Side-chain replacements in a nanobody against a DUF2188 domain-containing protein

The target is a DUF2188 domain-containing protein from Pseudomonadaceae.

Target sequence: MAELTVRVRCASGGLYVATIPGTKHRATSTQDSRAAARAVARKLYEGAESITATLFSHDGTDVELWHCQVEVE

Starting nanobody, numbered sequentially rather than by an antibody scheme: EVQLVESGGGLVKPGGSLRLSCAASGFTLSDTLNFWFRQAPGKEREFVSAIDSPDGIDYADSVKGRFTISRDNAKNSLYLQMNSLRAEDTAVYYCVTFYNNVYFDRYYWGQGTLVTVSS

Co-folded model of the target and the binder:
Amino acid sequence: MAELTVRVRCASGGLYVATIPGTKHRATSTQDSRAAARAVARKLYEGAESITATLFSHDGTDVELWHCQVEVE
Amino acid sequence: EVQLVESGGGLVKPGGSLRLSCAASGFTLSDTLNFWFRQAPGKEREFVSAIDSPDGIDYADSVKGRFTISRDNAKNSLYLQMNSLRAEDTAVYYCVTFYNNVYFDRYYWGQGTLVTVSS
Repeated sequence: MAELTVRVRCASGGLYVATIPGTKHRATSTQDSRAAARAVARKLYEGAESITATLFSHDGTDVELWHCQVEVE
Repeated sequence: EVQLVESGGGLVKPGGSLRLSCAASGFTLSDTLNFWFRQAPGKEREFVSAIDSPDGIDYADSVKGRFTISRDNAKNSLYLQMNSLRAEDTAVYYCVTFYNNVYFDRYYWGQGTLVTVSS
């Protein structure tokens, strides 16, 4: 079980951009913030069997913080 | 200095085509996530299309099948081919890039190019 924090921001018009702090990984989704967070977590853990993403912070900006739990095997 | 300069906007009749260009300088475009956004008069900015590396192309539902985003890495340029244009496509179109590294992330915006679709 791996865990990570993902930053997600919605660009106006419905594109969600996710990054992993301390890395160069990024991913996008047109669906929602959870989908973007899961996508970037999968880029870090390509062999992931499951990824659970939970929103845990919204600090008054357009940036959300998501906690991802990753099962790799 | 990071710069994004859009060109190719103009007046076109419904059903027509335009190709927008965005010349990037001060950074390597292919290292970044690249977007087209648009803003119609009196409306909020709206996502149009994005490209991120070989497998990351997205379109807004309203432009799918009509618009094509592409990138020429040798020219460090981003393009938007717009076909079957409609009056509702009238807007200022912005080239936008998202840069991130291990320390920070940042959006950079061009100044925009006007597209008018009118009979």

All structures and binding effects here are computed predictions, not experimental results.

1. In the starting nanobody, N100 in CDR3 hydrogen-bonds to the backbone of target K24 and to target R26, against which it also rests. What does N100→D do? The variant is predicted to bind worse, and it has no reliable modelled pose. An acid beside an arginine looks attractive, but aspartate lacks the amide NH2 with which asparagine can donate a hydrogen bond, and that may be the cost. The start remains the running best.

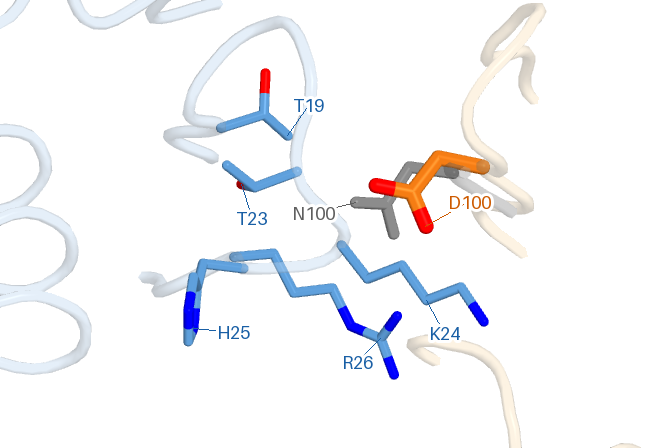
N100→D laid onto the earlier design's pose, with the old side chain gray, the new one orange and target T19, T23, K24, H25 and R26 blue. The close-ups each come from a single predicted structure, whose polar contacts are dashed; some don't hold up in repeat predictions, and the text doesn't count them.

2. Binder D52 in CDR2 forms a salt bridge with target R26, while binder N100 bonds to that arginine and the target's K24 backbone. How do D52→Q and N100→Q fare together? The pair is predicted to bind worse and is dropped. Its placement on the target is uncertain. Both side chains grow by a carbon, which could push their polar ends out of register, but neither replacement can be blamed alone.

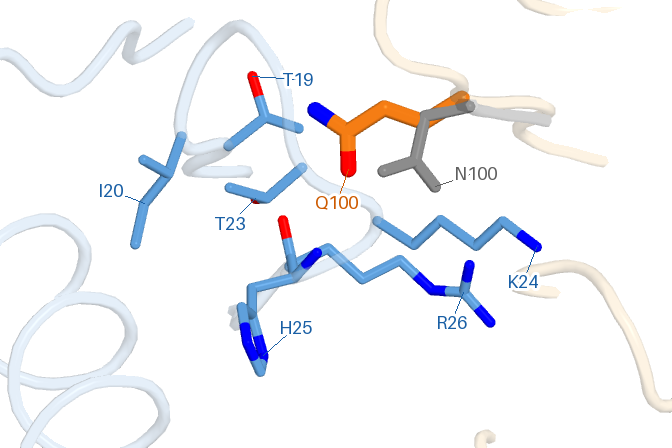
N100→Q laid onto the earlier design's pose, near target T19, I20 and T23 through R26.

3. Suppose binder N100, the partner of target K24 and R26, takes the replacement N100→L. What follows? This variant is predicted to bind worse, so asparagine stays. No dependable pose emerges. Leucine is close to asparagine in size but has no polar group, which suggests that filling the space is not enough.

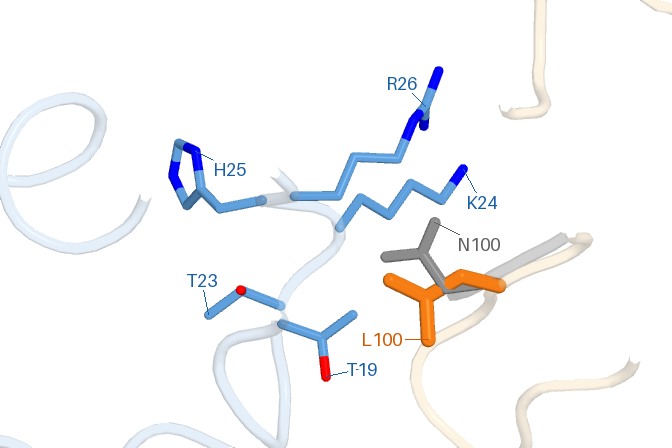
N100→L beside target T19, K24, H25 and R26.

4. Binder G56 in CDR2 has no consistent contact, and D105 in CDR3 only grazes target R7 and T19. What comes of G56→E with D105→E? The variant is predicted to bind better and becomes the running best. E56 forms a salt bridge with K43 on a target helix, while E105 forms one with target R7 and hydrogen-bonds to target T19. Binder N100 now rests against T19 too. Glutamate's reach probably brings these partners into range, though the contributions of the two replacements cannot be separated.

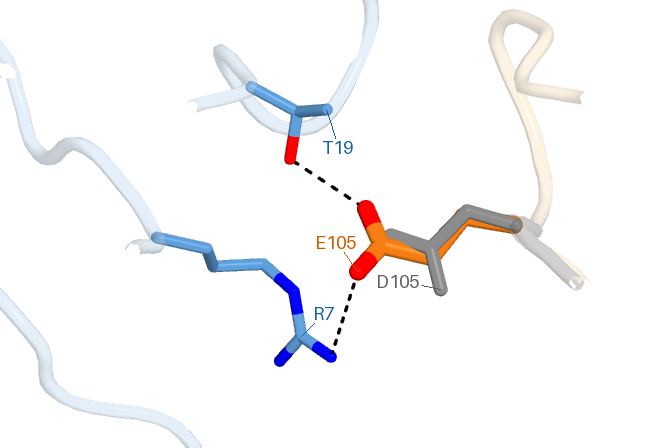
D105→E with target R7 and T19.

5. Binder D52 lies against target R26 and pairs with its charge. Binder N100 now touches target T19 and bonds to R26 and the K24 and H25 backbone. What is the effect of D52→S with N100→Q? The combination is predicted to bind far worse than the running best and is set aside. There is no trustworthy pose to inspect. Serine may fall short of the arginine and glutamine may overshoot its backbone partners, but N100→Q is again not tested alone.

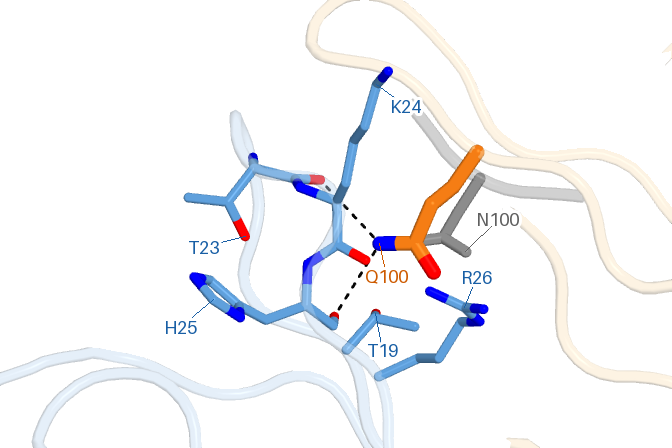
N100→Q among target T19, K24, H25 and R26.

6. Binder F35 in CDR1 presses against L15 and V17 on a target strand. How does F35→L compare? With leucine the design is predicted to bind better, and the replacement is kept. L35 only brushes target L15, while the backbone of binder T32 regains a hydrogen bond to target R26 that the start had. Less local contact does not itself explain a gain, but a smaller side chain may let CDR1 settle more comfortably.

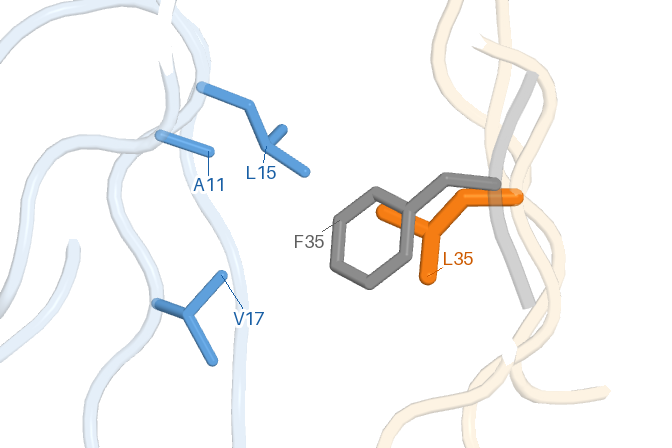
F35→L with target A11, L15 and V17.

7. Binder F98 in CDR3 lies across the target's strand residues V17, T19 and R26. What happens with F98→Y? The variant is predicted to bind far worse and is not kept. Y98 touches the same residues, but binder N100 loses its contact with target T19 and its bond to the H25 backbone, and binder E105 loses its bond to T19. New links form from the binder's R45 backbone to target S12 and from E105 to target R9. The added hydroxyl plausibly crowds the site and disturbs its polar neighbours.

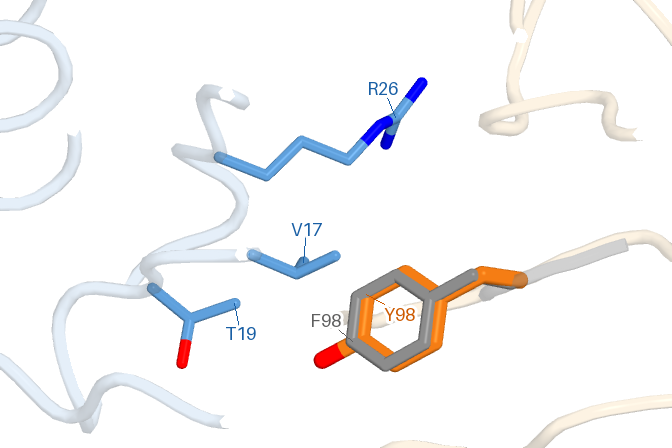
F98→Y with target V17, T19 and R26.

8. Binder D52 still leans on target R26 and forms a salt bridge with it. Does D52→N change matters? It is predicted to bind about as well, and the running best keeps aspartate. N52 stays against R26 and hydrogen-bonds to both its side chain and its backbone, while binder E56 gains a bond to the backbone of target T28. These bonds seem to make up for the lost charge pair.

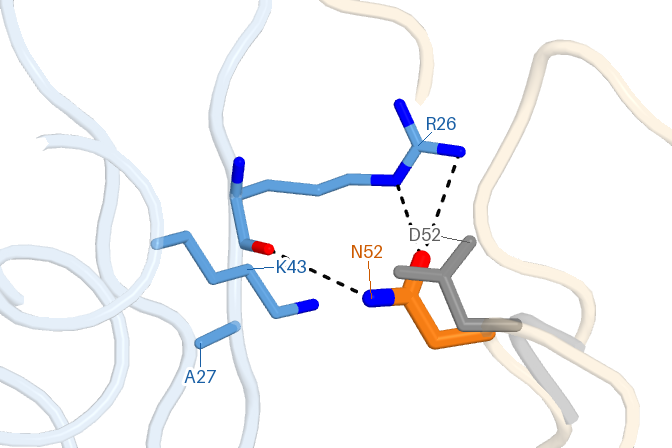
D52→N near target R26, A27 and K43.

9. In CDR1, binder L33 nestles against target V17, R26 and T28. Where does L33→V leave the design? It is predicted to bind worse, so leucine is retained. V33 reaches only R26, and binder E105 adds a salt bridge to target R9. Valine is probably too short to cover this patch of the target's strands.

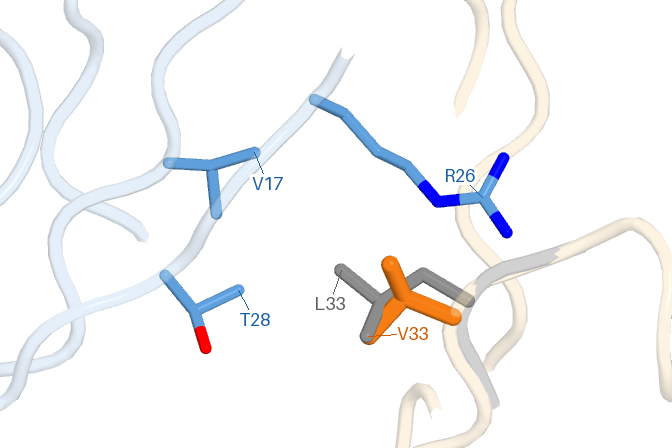
L33→V facing target V17, R26 and T28.

10. The ring of binder F98 still covers target V17, T19 and R26. What does F98→M bring? This variant is predicted to bind better and takes over as the running best. M98 keeps only the contact with R26, and binder Y107 comes back against target R9. Taken with the tyrosine result, this suggests that a slim, flexible side chain suits the site better than a rigid ring, perhaps by leaving room for the rest of CDR3.

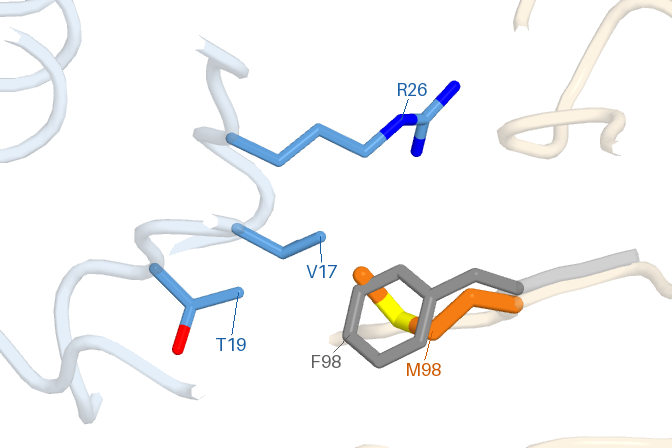
F98→M with target V17, T19 and R26.

11. Binder N100 sits against target T19 and R26, with hydrogen bonds to R26 and the K24 and H25 backbone. How does N100→G fare? With glycine the design is predicted to bind far worse, and the running best stands. The variant cannot be placed with confidence. Glycine has no side chain to make those bonds, and its flexibility may also loosen CDR3.

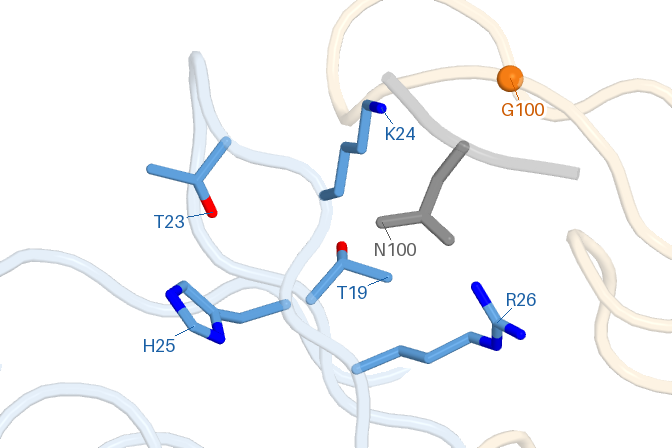
N100→G beside target T19, K24, H25 and R26.

12. Binder T32 in CDR1 hydrogen-bonds to target R26 through its own backbone. What results from T32→F? Predicted binding is essentially unchanged, and threonine stays. F32 only skims R26, binder L33 and N100 no longer rest against that arginine, and N100 loses its bond to the backbone of target H25. The contacts do not explain why these losses cost so little.

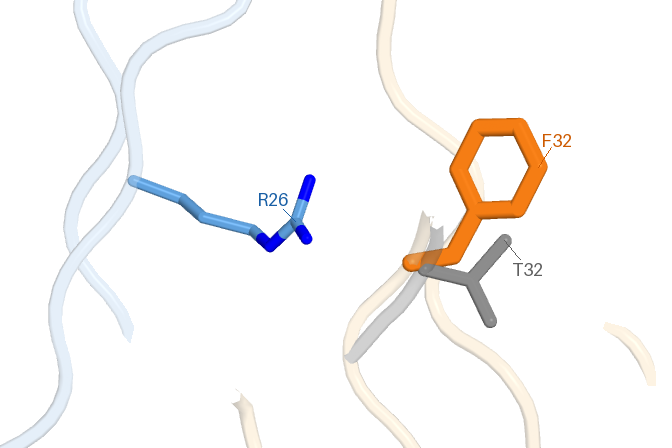
T32→F with target R26.

13. Binder E56 forms a salt bridge with target K43. What does reversing its charge with E56→K do? The variant is predicted to bind better, and lysine is carried forward. K56 gives up the salt bridge and hydrogen-bonds to the side chain and backbone of target T28, while framework E44 of the binder meets target S12. Bonds to the strand may be worth more than a charge pair between flexible side chains. The gain in variant 4 therefore need not mean that this position wants an acid.

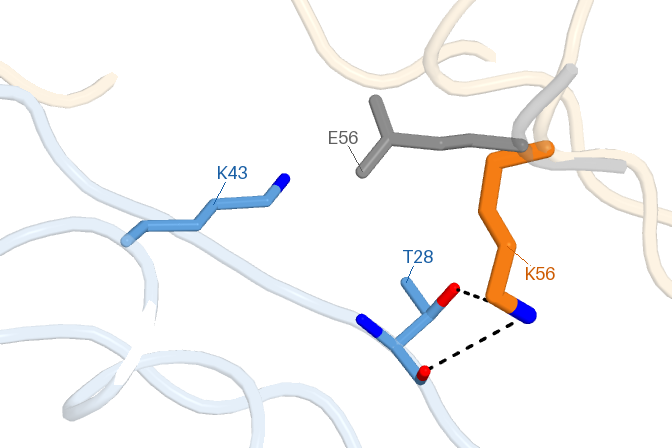
E56→K with target T28 and K43.

14. Binder D31 in CDR1 uses its backbone to hydrogen-bond to target R26. How does D31→E compare? It is predicted to bind about equally well, so the running best is unchanged. E31 makes the same bond, which presumably depends little on side-chain length.

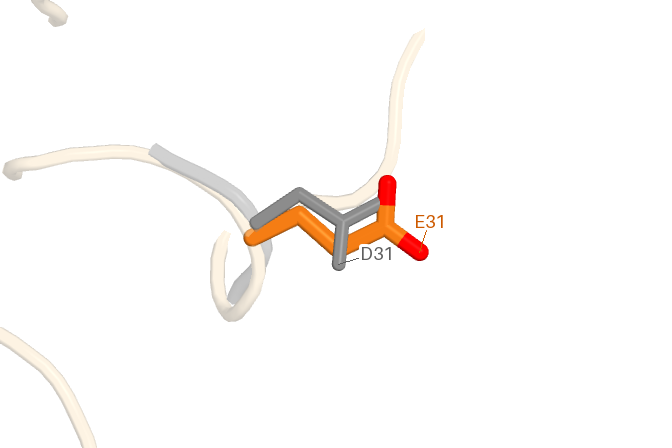
D31→E, with no target residue close enough to be drawn.

15. Binder N100 still touches target T19 and bonds to R26 and the K24 and H25 backbone. What does N100→D do in the present running best? The variant is predicted to bind far worse and is discarded. D100 forms a salt bridge with R26 but loses the backbone bonds and the T19 contact. Binder M98 parts from R26 and binder E44 from target S12, although the binder's R45 backbone gains a bond to S12. As in variant 1, charge appears to be a poor substitute for an amide that can donate hydrogen bonds.

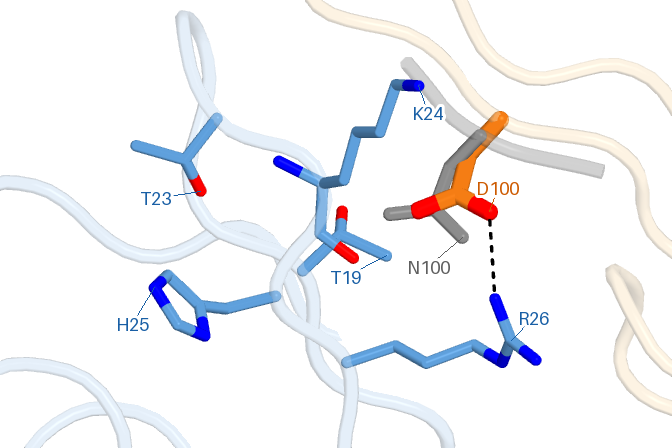
N100→D among target T19, K24, H25 and R26.

16. Binder E105 forms a salt bridge with target R7 and a hydrogen bond with target T19, while binder Y107 rests on target R9. What follows from E105→K with Y107→F? The pair is predicted to bind far worse, and neither replacement is kept. No reliable pose is found. Lysine would bring a positive charge near the target's arginines, so repulsion is a likely cause, but the loss of the tyrosine hydroxyl may also matter.

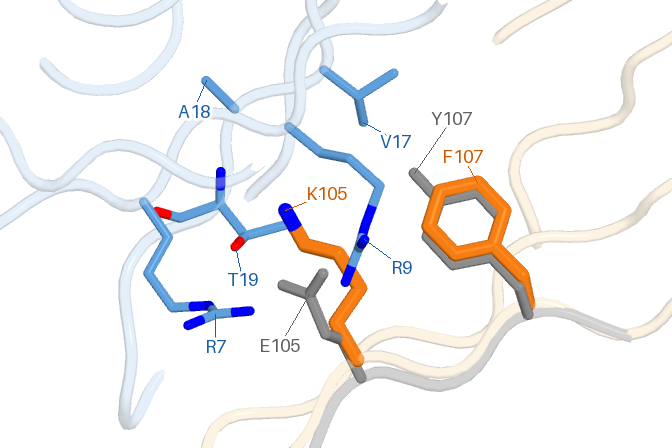
E105→K and Y107→F laid onto the earlier design's pose, near target R7, R9, V17, A18 and T19.

The best design overall is variant 13. It differs from the start by F35→L, G56→K, F98→M and D105→E, and is predicted to bind far better.

Its sequence: EVQLVESGGGLVKPGGSLRLSCAASGFTLSDTLNLWFRQAPGKEREFVSAIDSPDKIDYADSVKGRFTISRDNAKNSLYLQMNSLRAEDTAVYYCVTMYNNVYFERYYWGQGTLVTVSS

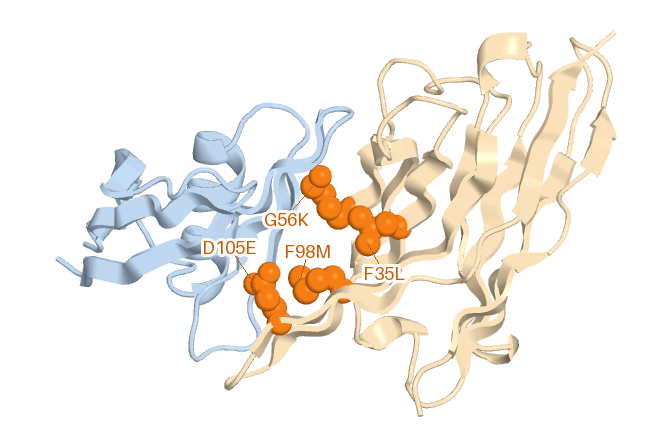
The whole final complex, with the target pale blue, the binder pale orange and the side chains that differ from the start as orange spheres.

The predictions favor a binder that surrounds target R26, using the backbone of D31 and T32 and the side chains of L33, D52, M98 and N100. Asparagine at binder position 100 is the clearest preference, probably because its short amide also fits the backbone of the target's K24 and H25 loop. Position 52 accepts aspartate or asparagine, and positions 31 and 32 tolerate the replacements tried.

Along the target's strands, the predictions favor leucine's reach at binder position 33, with leucine at 35 and methionine at 98 in place of aromatic rings. They favor lysine at 56, which joins binder D58 in bonding to target T28. Glutamate at 105 appears to suit target R7 and T19, with binder Y107 on target R9, though neither position is varied alone. The binder's framework F37, E44 and F47 meet the target around S12, and its N101 and V102 cover the target loop from G22 to K24, but their preferences are untested.

The predictions argue against replacing binder N100, shortening L33, placing tyrosine at 98, or combining lysine at 105 with phenylalanine at 107. They also argue against trading hydrogen bonds to this target's backbone for a salt bridge.